Mutating a minibinder against a staygreen domain protein

Target, a staygreen domain-containing protein from Staphylococcaceae: MGLDMYIYLEDKETKEVIEYSYYRKFNALQGYFVKQYELENCGKVQLTYEMINDIYLMLNEIRHNPEKAHLLMPTFPGPFFGSYKYDQIYHAYVHQAAGDFYHAKFLDYEKYNLYFSSDW

Starting minibinder, 66 residues: MTRDEIMYEGHRLERDASIEFYGKPEFNQEIFEQLEEIEKITDLEELEEALEEFEEMIEEFEEEVR

Computed backbone of the complex, before any changes:
């Protein structure tokens, strides 16, 4: 029970779906998508190269300035959304997400659509 | 390996380390900072050597947490 978040690829021709990344209860990232891109429960947001780069730069800013985490990507309350602290778990997910979004810049967007989605 | 391929692999190592060192934020911070220094290297042969040393550093951290 609780917040599940996915990044997935969709093959443009076959519509096959491949899981690209997964996060559990990384509520700060969920909050970012709700506020910046109006994500709704069981909805999805298509990621453009510009969005991917913007998110990567934000995550990197947090890694350089962890004391600014609450300003750059605040935790986001919800039912069973996990911890709202800017602790070692939060920052471990920041490091993971930074890597995932870095690699996303090199995906073949002529072949795939990339999406962020969540449910709870 | 091209520069992009080397940096792609470096970020993969960093990303995987972030999961492994969940309870060791000092290791993850050091890995992040080292990869940033590695990215400043312009010579391709030096960059490849730095990637190998980066992987060895991560392996040393893995042994320390075991």

The site was a helical surface of the target, with R63 and H64 on one side and a stretch from Q88 to F106 on the other. It mixed aromatic rings and small nonpolar residues with charged and polar groups. The binder met it with helix 1, helix 2 and the loop between them. All structures and binding changes here were computed, not measured. Every mutation was in the binder, and each variant was compared with the baseline, the best design up to that point.

The Y8M/I19M/F32Y variant was predicted to lose much of its affinity for the target. In the starting binder, Y8 lay against target H103 and F106, I19 against target Q96, and F32 among target R63, H64 and H95. The variant could not be placed reliably, so its contacts were unknown. Trading the flat ring of Y8 for a flexible chain may have cost aromatic packing, though the other mutations could have contributed.

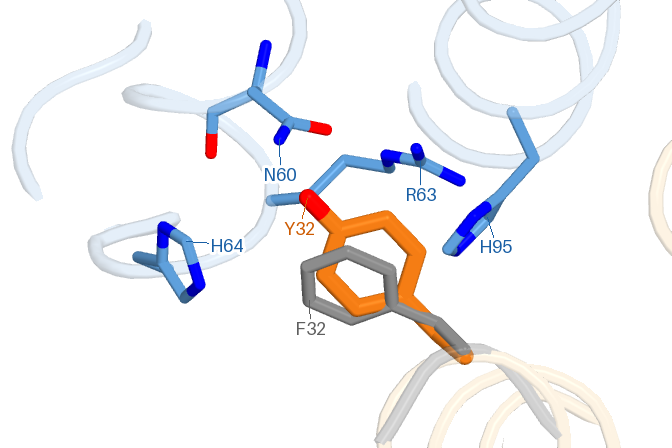
F32Y laid onto the earlier pose near target N60, R63, H64 and H95, with the old side chain gray, the new one orange and target residues blue. In every panel, a dashed line is a polar contact in that particular model; the description keeps to bonds found in a majority of the models.

What R12K/E14D/Q29E did was sharply reduce predicted binding. Binder K12 kept the backbone hydrogen bond to target H103, and D14 kept the salt bridge with target R63. E29, however, lost the hydrogen bond that Q29 had made to the R63 backbone, perhaps because a carboxylate cannot donate one as an amide can. Binder H11 also came away from target H103, and binder N28 from target H95.

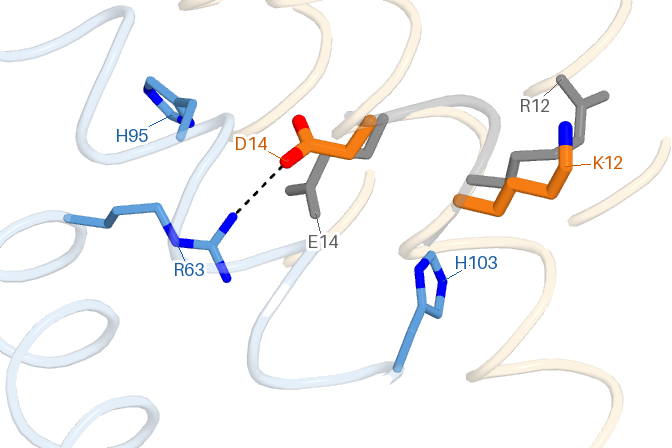
E14D and R12K, with target R63, H95 and H103.

When H11L and E33D were made, the binder was expected to bind far worse. Binder H11 had rested against target Y102 and H103, while E33 had no stable contact. No dependable complex emerged. H11L was the likelier cause, since leucine has neither the flat ring nor the hydrogen-bonding nitrogens of histidine.

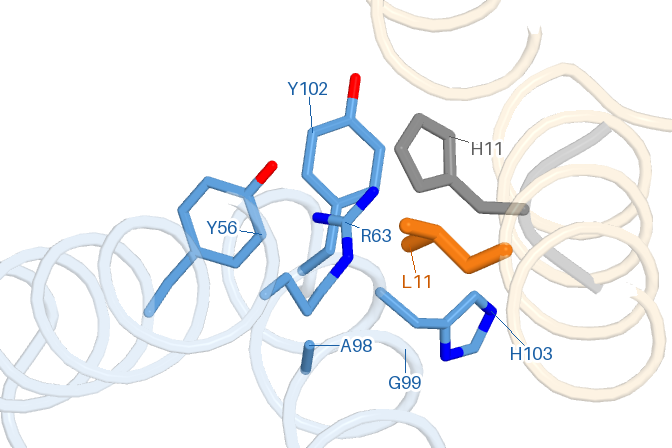
H11L, with target Y56, R63, A98, G99, Y102 and H103.

E14M/R15K/G23P: a much worse binder by prediction. In the baseline, binder E14 paired with target R63 and binder R15 with target D100. Methionine removed the first charge, lysine shortened the reach of the second, and proline restricted the loop where G23 had grazed target Q88. Any of these might explain why the variant found no clear position on the target.

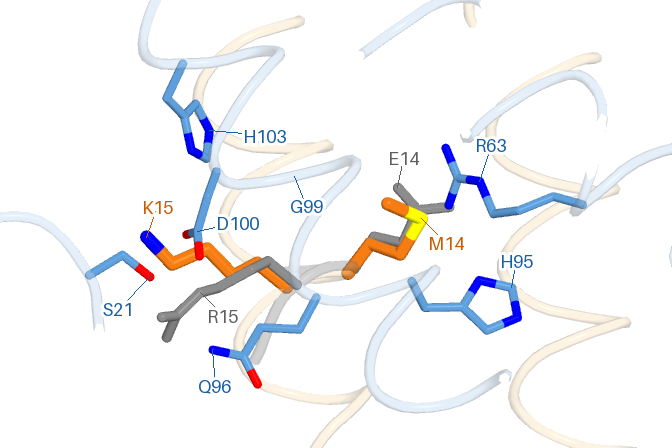
R15K and E14M laid onto the earlier pose, with target S21, R63, H95, Q96, G99, D100 and H103.

Under H11L/R15Q, modelled binding was far worse. Binder R15 had stretched across target Q96 and G99 to reach D100, and a neutral glutamine could not reproduce that salt bridge. The histidine ring beside target Y102 and H103 was gone as well. The complex was too uncertain to show which loss mattered more.

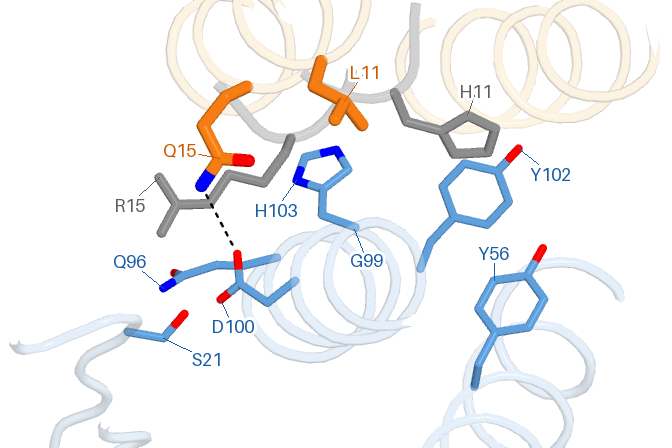
R15Q and H11L, with target S21, Y56, Q96, G99, D100, Y102 and H103.

The H11D/S18Y/E36D variant suffered a large loss of computed affinity. Binder S18 had sat close against target H95 and hydrogen-bonded to the backbone of target Q96, where a tyrosine may have been too bulky. Aspartate also replaced the ring at binder position 11 and shortened the side chain with which E36 had reached target H64. There was no trustworthy pose to check these ideas against.

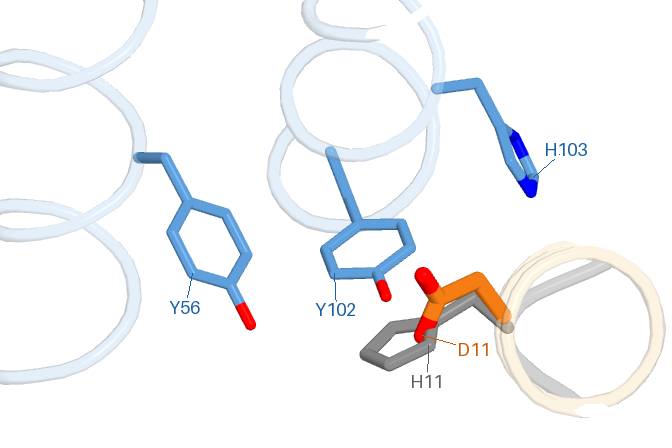
H11D laid onto the earlier pose, with target Y56, Y102 and H103.

The effect of E14T/Y22F was to cut predicted binding severely. Threonine could not keep the salt bridge between binder E14 and target R63, and its branched side chain is less suited to a helix. Y22F kept the ring that had covered target I89 and A92 and removed only the hydroxyl. E14T was the larger chemical change, but with the variant's placement unresolved, neither could be singled out.

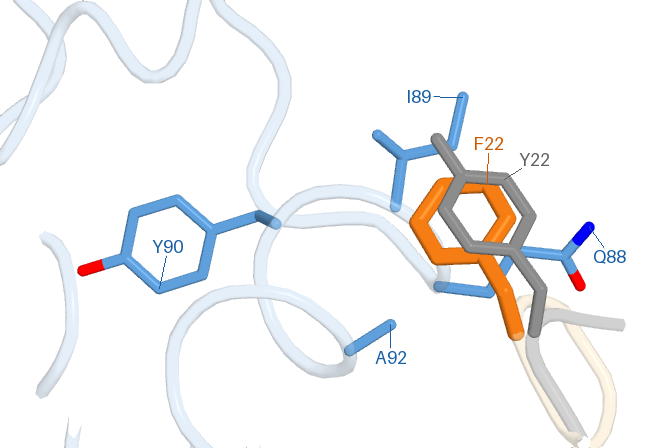
Y22F laid onto the earlier pose, with target Q88, I89, Y90 and A92.

With Y8E, Y22F and F32M made, the binder was predicted to bind far worse. It gave up the ring of Y8, against target H103 and F106, and that of F32, against target R63, H64 and H95. No reliable binding mode remained. This and the earlier Y8M variant suggested that position 8 benefited from a ring, although neither tested it alone.

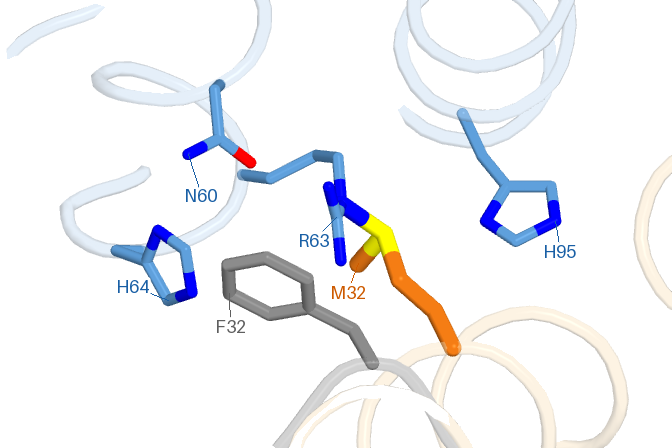
F32M, with target N60, R63, H64 and H95.

Y8F/R15Y/Q29E: a far weaker binder in the model. This time binder position 8 stayed aromatic, but tyrosine at 15 offered no positive charge to target D100, and Q29E again removed the amide that had bonded to the backbone of target R63. These were plausible costs, though the variant's own contacts could not be established.

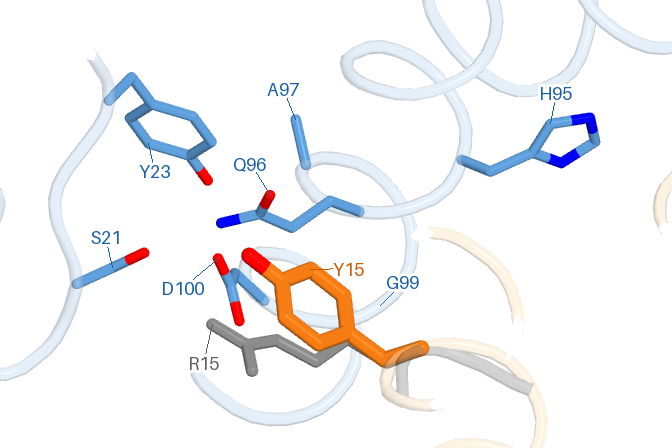
R15Y laid onto the earlier pose, with target S21, Y23, H95, Q96, A97, G99 and D100.

Under R15L/P25K/N28V, computed binding fell steeply. Leucine could imitate the nonpolar stem of binder R15 but could not pair with target D100. Early in helix 2, binder P25 had touched target Q88 and binder N28 had touched target H95, so both helices were altered at once. The resulting complex was too doubtful to interpret.

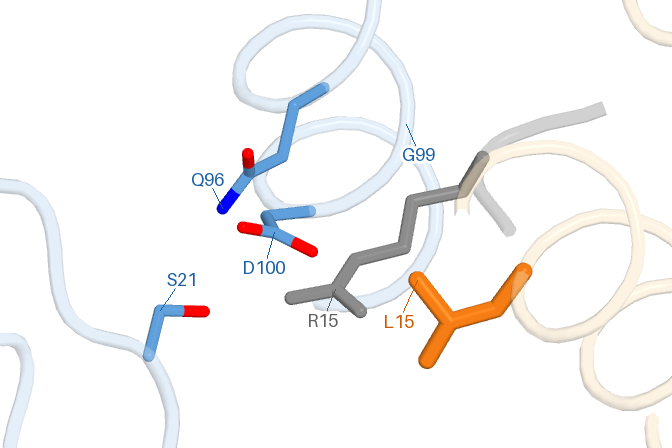
R15L, with target S21, Q96, G99 and D100.

The S18A/F32Y variant was expected to lose a great deal of affinity. It removed the binder's serine hydroxyl near the backbone of target Q96 and added a hydroxyl to the ring beside target R63, H64 and H95. A lost hydrogen bond or a poorly accommodated polar group could have been responsible, but no convincing pose was found. The starting design was still the baseline.

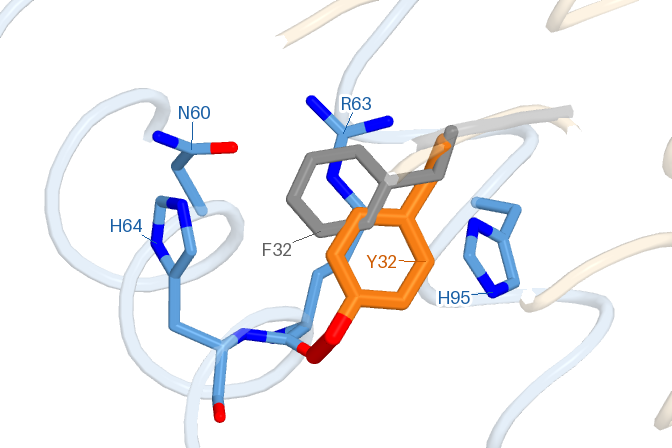
F32Y, with target N60, R63, H64 and H95.

What I19M/Y22A/F32Y did was greatly boost predicted binding. Where binder I19 had touched target Q96, M19 lay on target A92 and Y93, while A22 only brushed the area its tyrosine had covered. The smaller residue may have made room for the long, flexible methionine. Binder Y32 stayed against target R63 and H95 but left H64.

Elsewhere, binder R12 gained packing against target H103, and binder R15 gained packing against target D100 and a hydrogen bond to target S21. Binder Q29 lost its bond to the target R63 backbone, and binder E36 its packing against target H64. I19M and F32Y had fared badly alongside Y8M, so keeping Y8, shrinking Y22, or both probably made the difference. All three mutations were carried into the new baseline.

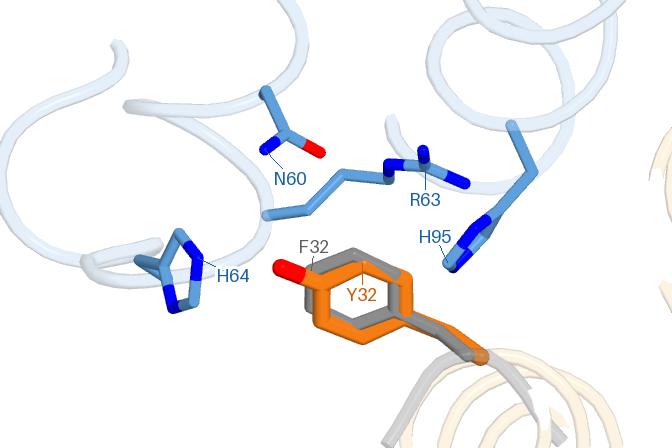
F32Y, shown among target N60, R63, H64 and H95.

When H11I and P25N were added, the binder was predicted to bind far worse than this baseline. Isoleucine put a branched aliphatic group where binder H11 had met target Y102 and H103, and asparagine replaced the rigid proline next to target Q88. The variant had no well-defined placement. Leucine, aspartate and isoleucine at position 11 had now all appeared in poor variants, always with other mutations.

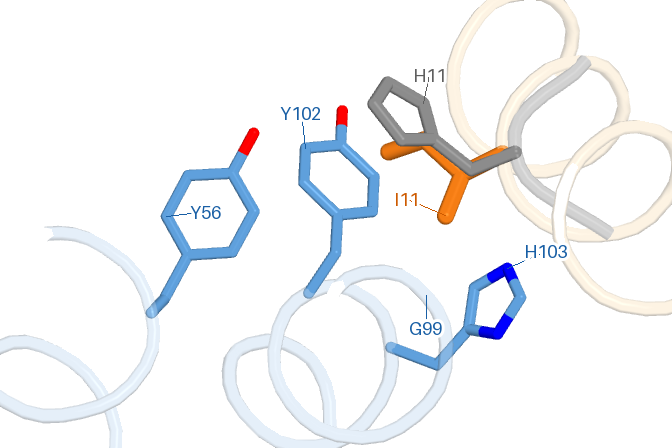
H11I laid onto the earlier pose, with target Y56, G99, Y102 and H103.

E14V/R15T: a much poorer binder, as computed. The mutations removed the binder charges that had paired with target R63 and D100, along with the long side chain that reached target S21. Adjacent beta-branched residues may also have destabilized helix 1. No credible complex was obtained.

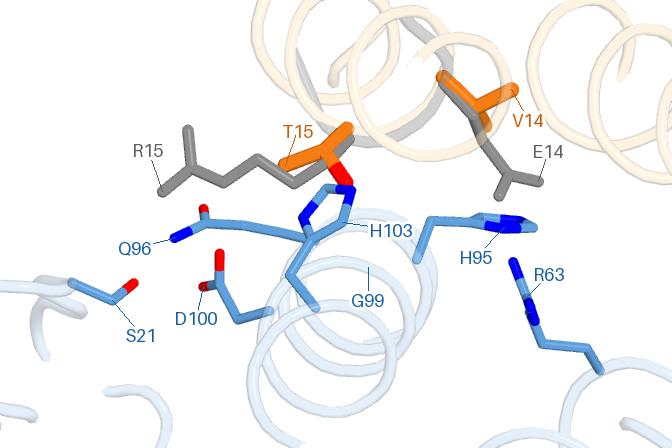
R15T and E14V laid onto the earlier pose, with target S21, R63, H95, Q96, G99, D100 and H103.

Under M7L/A22E, predicted binding was far worse. Binder L7 only grazed target Y102, as M7 had, and E22 exchanged the light contacts of alanine for a backbone hydrogen bond to target Q88. These contacts did not explain the drop. One possibility was the cost of bringing a charge near the nonpolar target residues I89 and A92.

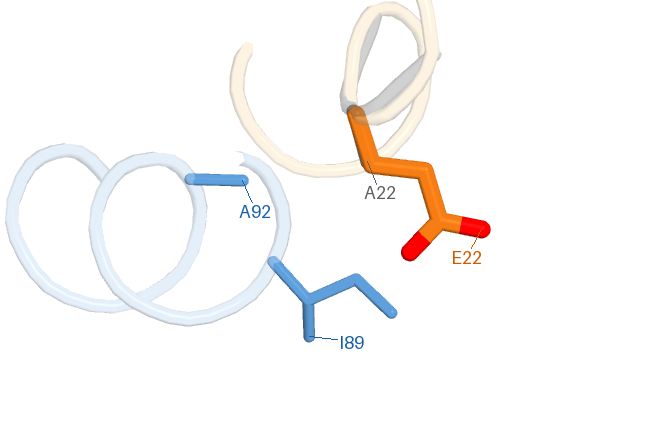
A22E, with target I89 and A92.

The N28A/L35F variant was predicted to gain affinity. Binder L35 had made no lasting contact, whereas F35 reached target R63, plausibly because a flat ring packs well along an arginine. Binder A28 gave up the contact of N28 with target H95 and only skimmed target Q88.

Helix 1 adjusted too. Binder M7 settled against target Y102, and binder H11 left target H103 to pack against and hydrogen-bond with target Y56. The salt bridge from binder E14 to target R63 disappeared, as did the bond from binder R15 to target S21, so neither seemed indispensable. The gain could not be assigned to one mutation, and both joined the baseline.

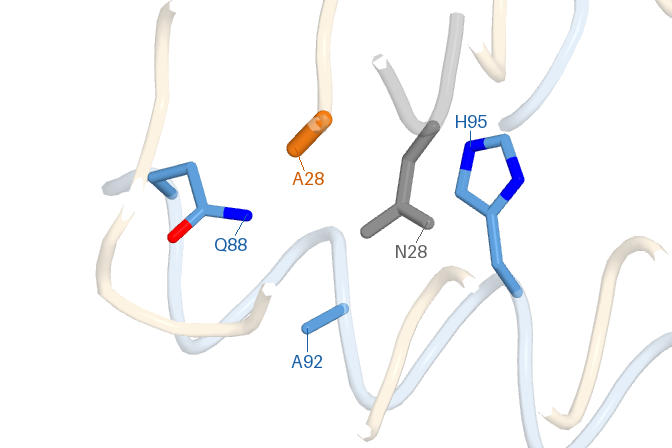
N28A, with target Q88, A92 and H95.

The effect of S18M/Y32L/F35Y was to reduce modelled binding greatly. Binder Y32 had been hydrogen-bonded to target Q88 and packed against target H95, but L32 made only glancing contact with target R63 and H95. Binder M18 still met H95 and Y35 still met R63, which made Y32L the most visible loss without proving it the cause. Binder H11 also lost its packing against target Y56, and binder G23 its backbone hydrogen bond to target Q88.

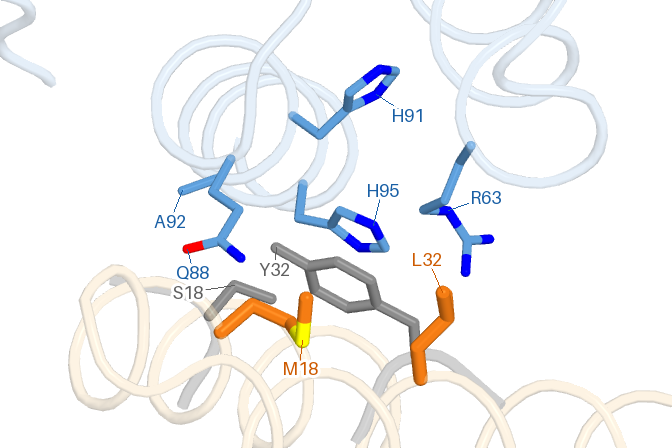
Y32L and S18M, with target R63, Q88, H91, A92 and H95.

With R15Q and S18A made, the binder was expected to bind far worse. In the baseline, binder R15 lay across target Q96 and G99, paired with target D100 and hydrogen-bonded to target H103, while binder S18 touched target H95. The variant could not be positioned with any certainty. Losing the arginine was a likely cause, though S18A had also appeared in an earlier poor variant.

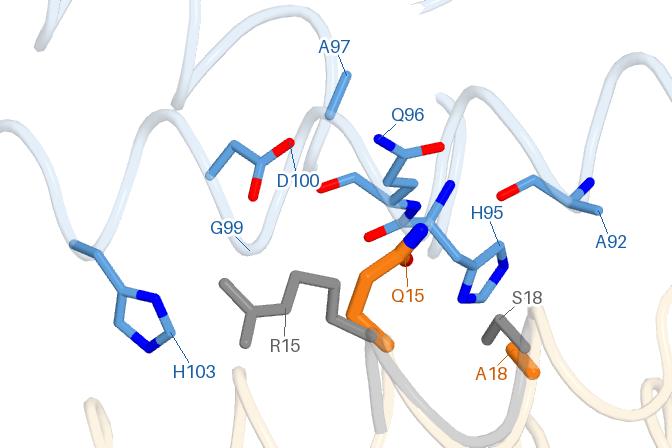
R15Q and S18A laid onto the earlier pose, with target A92, H95, Q96, A97, G99, D100 and H103.

The best design overall carried I19M, Y22A, N28A, F32Y and L35F, and it was predicted to bind far better than the start, with a confidently modelled interface.

Final sequence: MTRDEIMYEGHRLERDASMEFAGKPEFAQEIYEQFEEIEKITDLEELEEALEEFEEMIEEFEEEVR

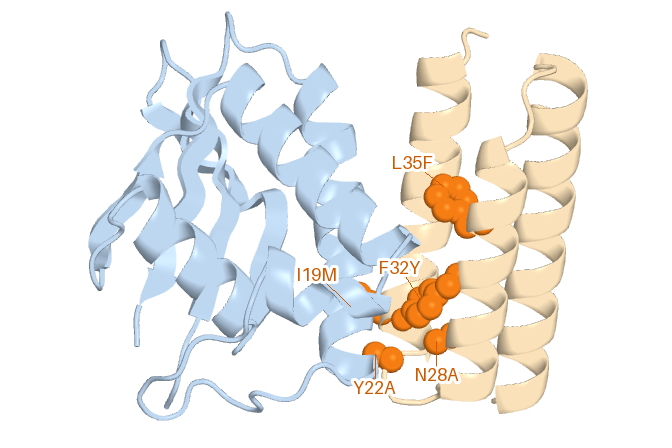
The whole final complex, with the target pale blue, the binder pale orange and the side chains that differ from the start as orange spheres.

On helix 1 of the binder, the predictions favored keeping the original core: an aromatic Y8 against target H103 and F106, a histidine at 11 that could both pack and hydrogen-bond near target Y56 and Y102, and an arginine at 15 spanning target Q96 and G99 to reach D100. Binder E14 and the small S18 both ended up against target H95. Mutations always came in groups, so these preferences were inferences from combinations.

Further along, the predictions favored a flexible, nonpolar methionine at binder position 19 over target A92 and Y93, with small alanines at 22 and 28. Helix 2 did best with aromatic residues, Y32 against target H95 with a hydrogen bond to target Q88, and F35 along target R63. Y32 was part of a gain only in the company of M19 and A22. Binder E36 and E39 completed that edge at target H64, with E39 supplying the salt bridge to target R63.

The predictions disfavored variants that removed the ring at binder position 8, 11 or 32, replaced E14 or S18, or put glutamate at 22 or 29. Keeping the charge was no guarantee, since E14D and R15K both appeared in poor variants. The most repeated warning came from position 15, where every variant lacking the arginine was predicted to bind far worse.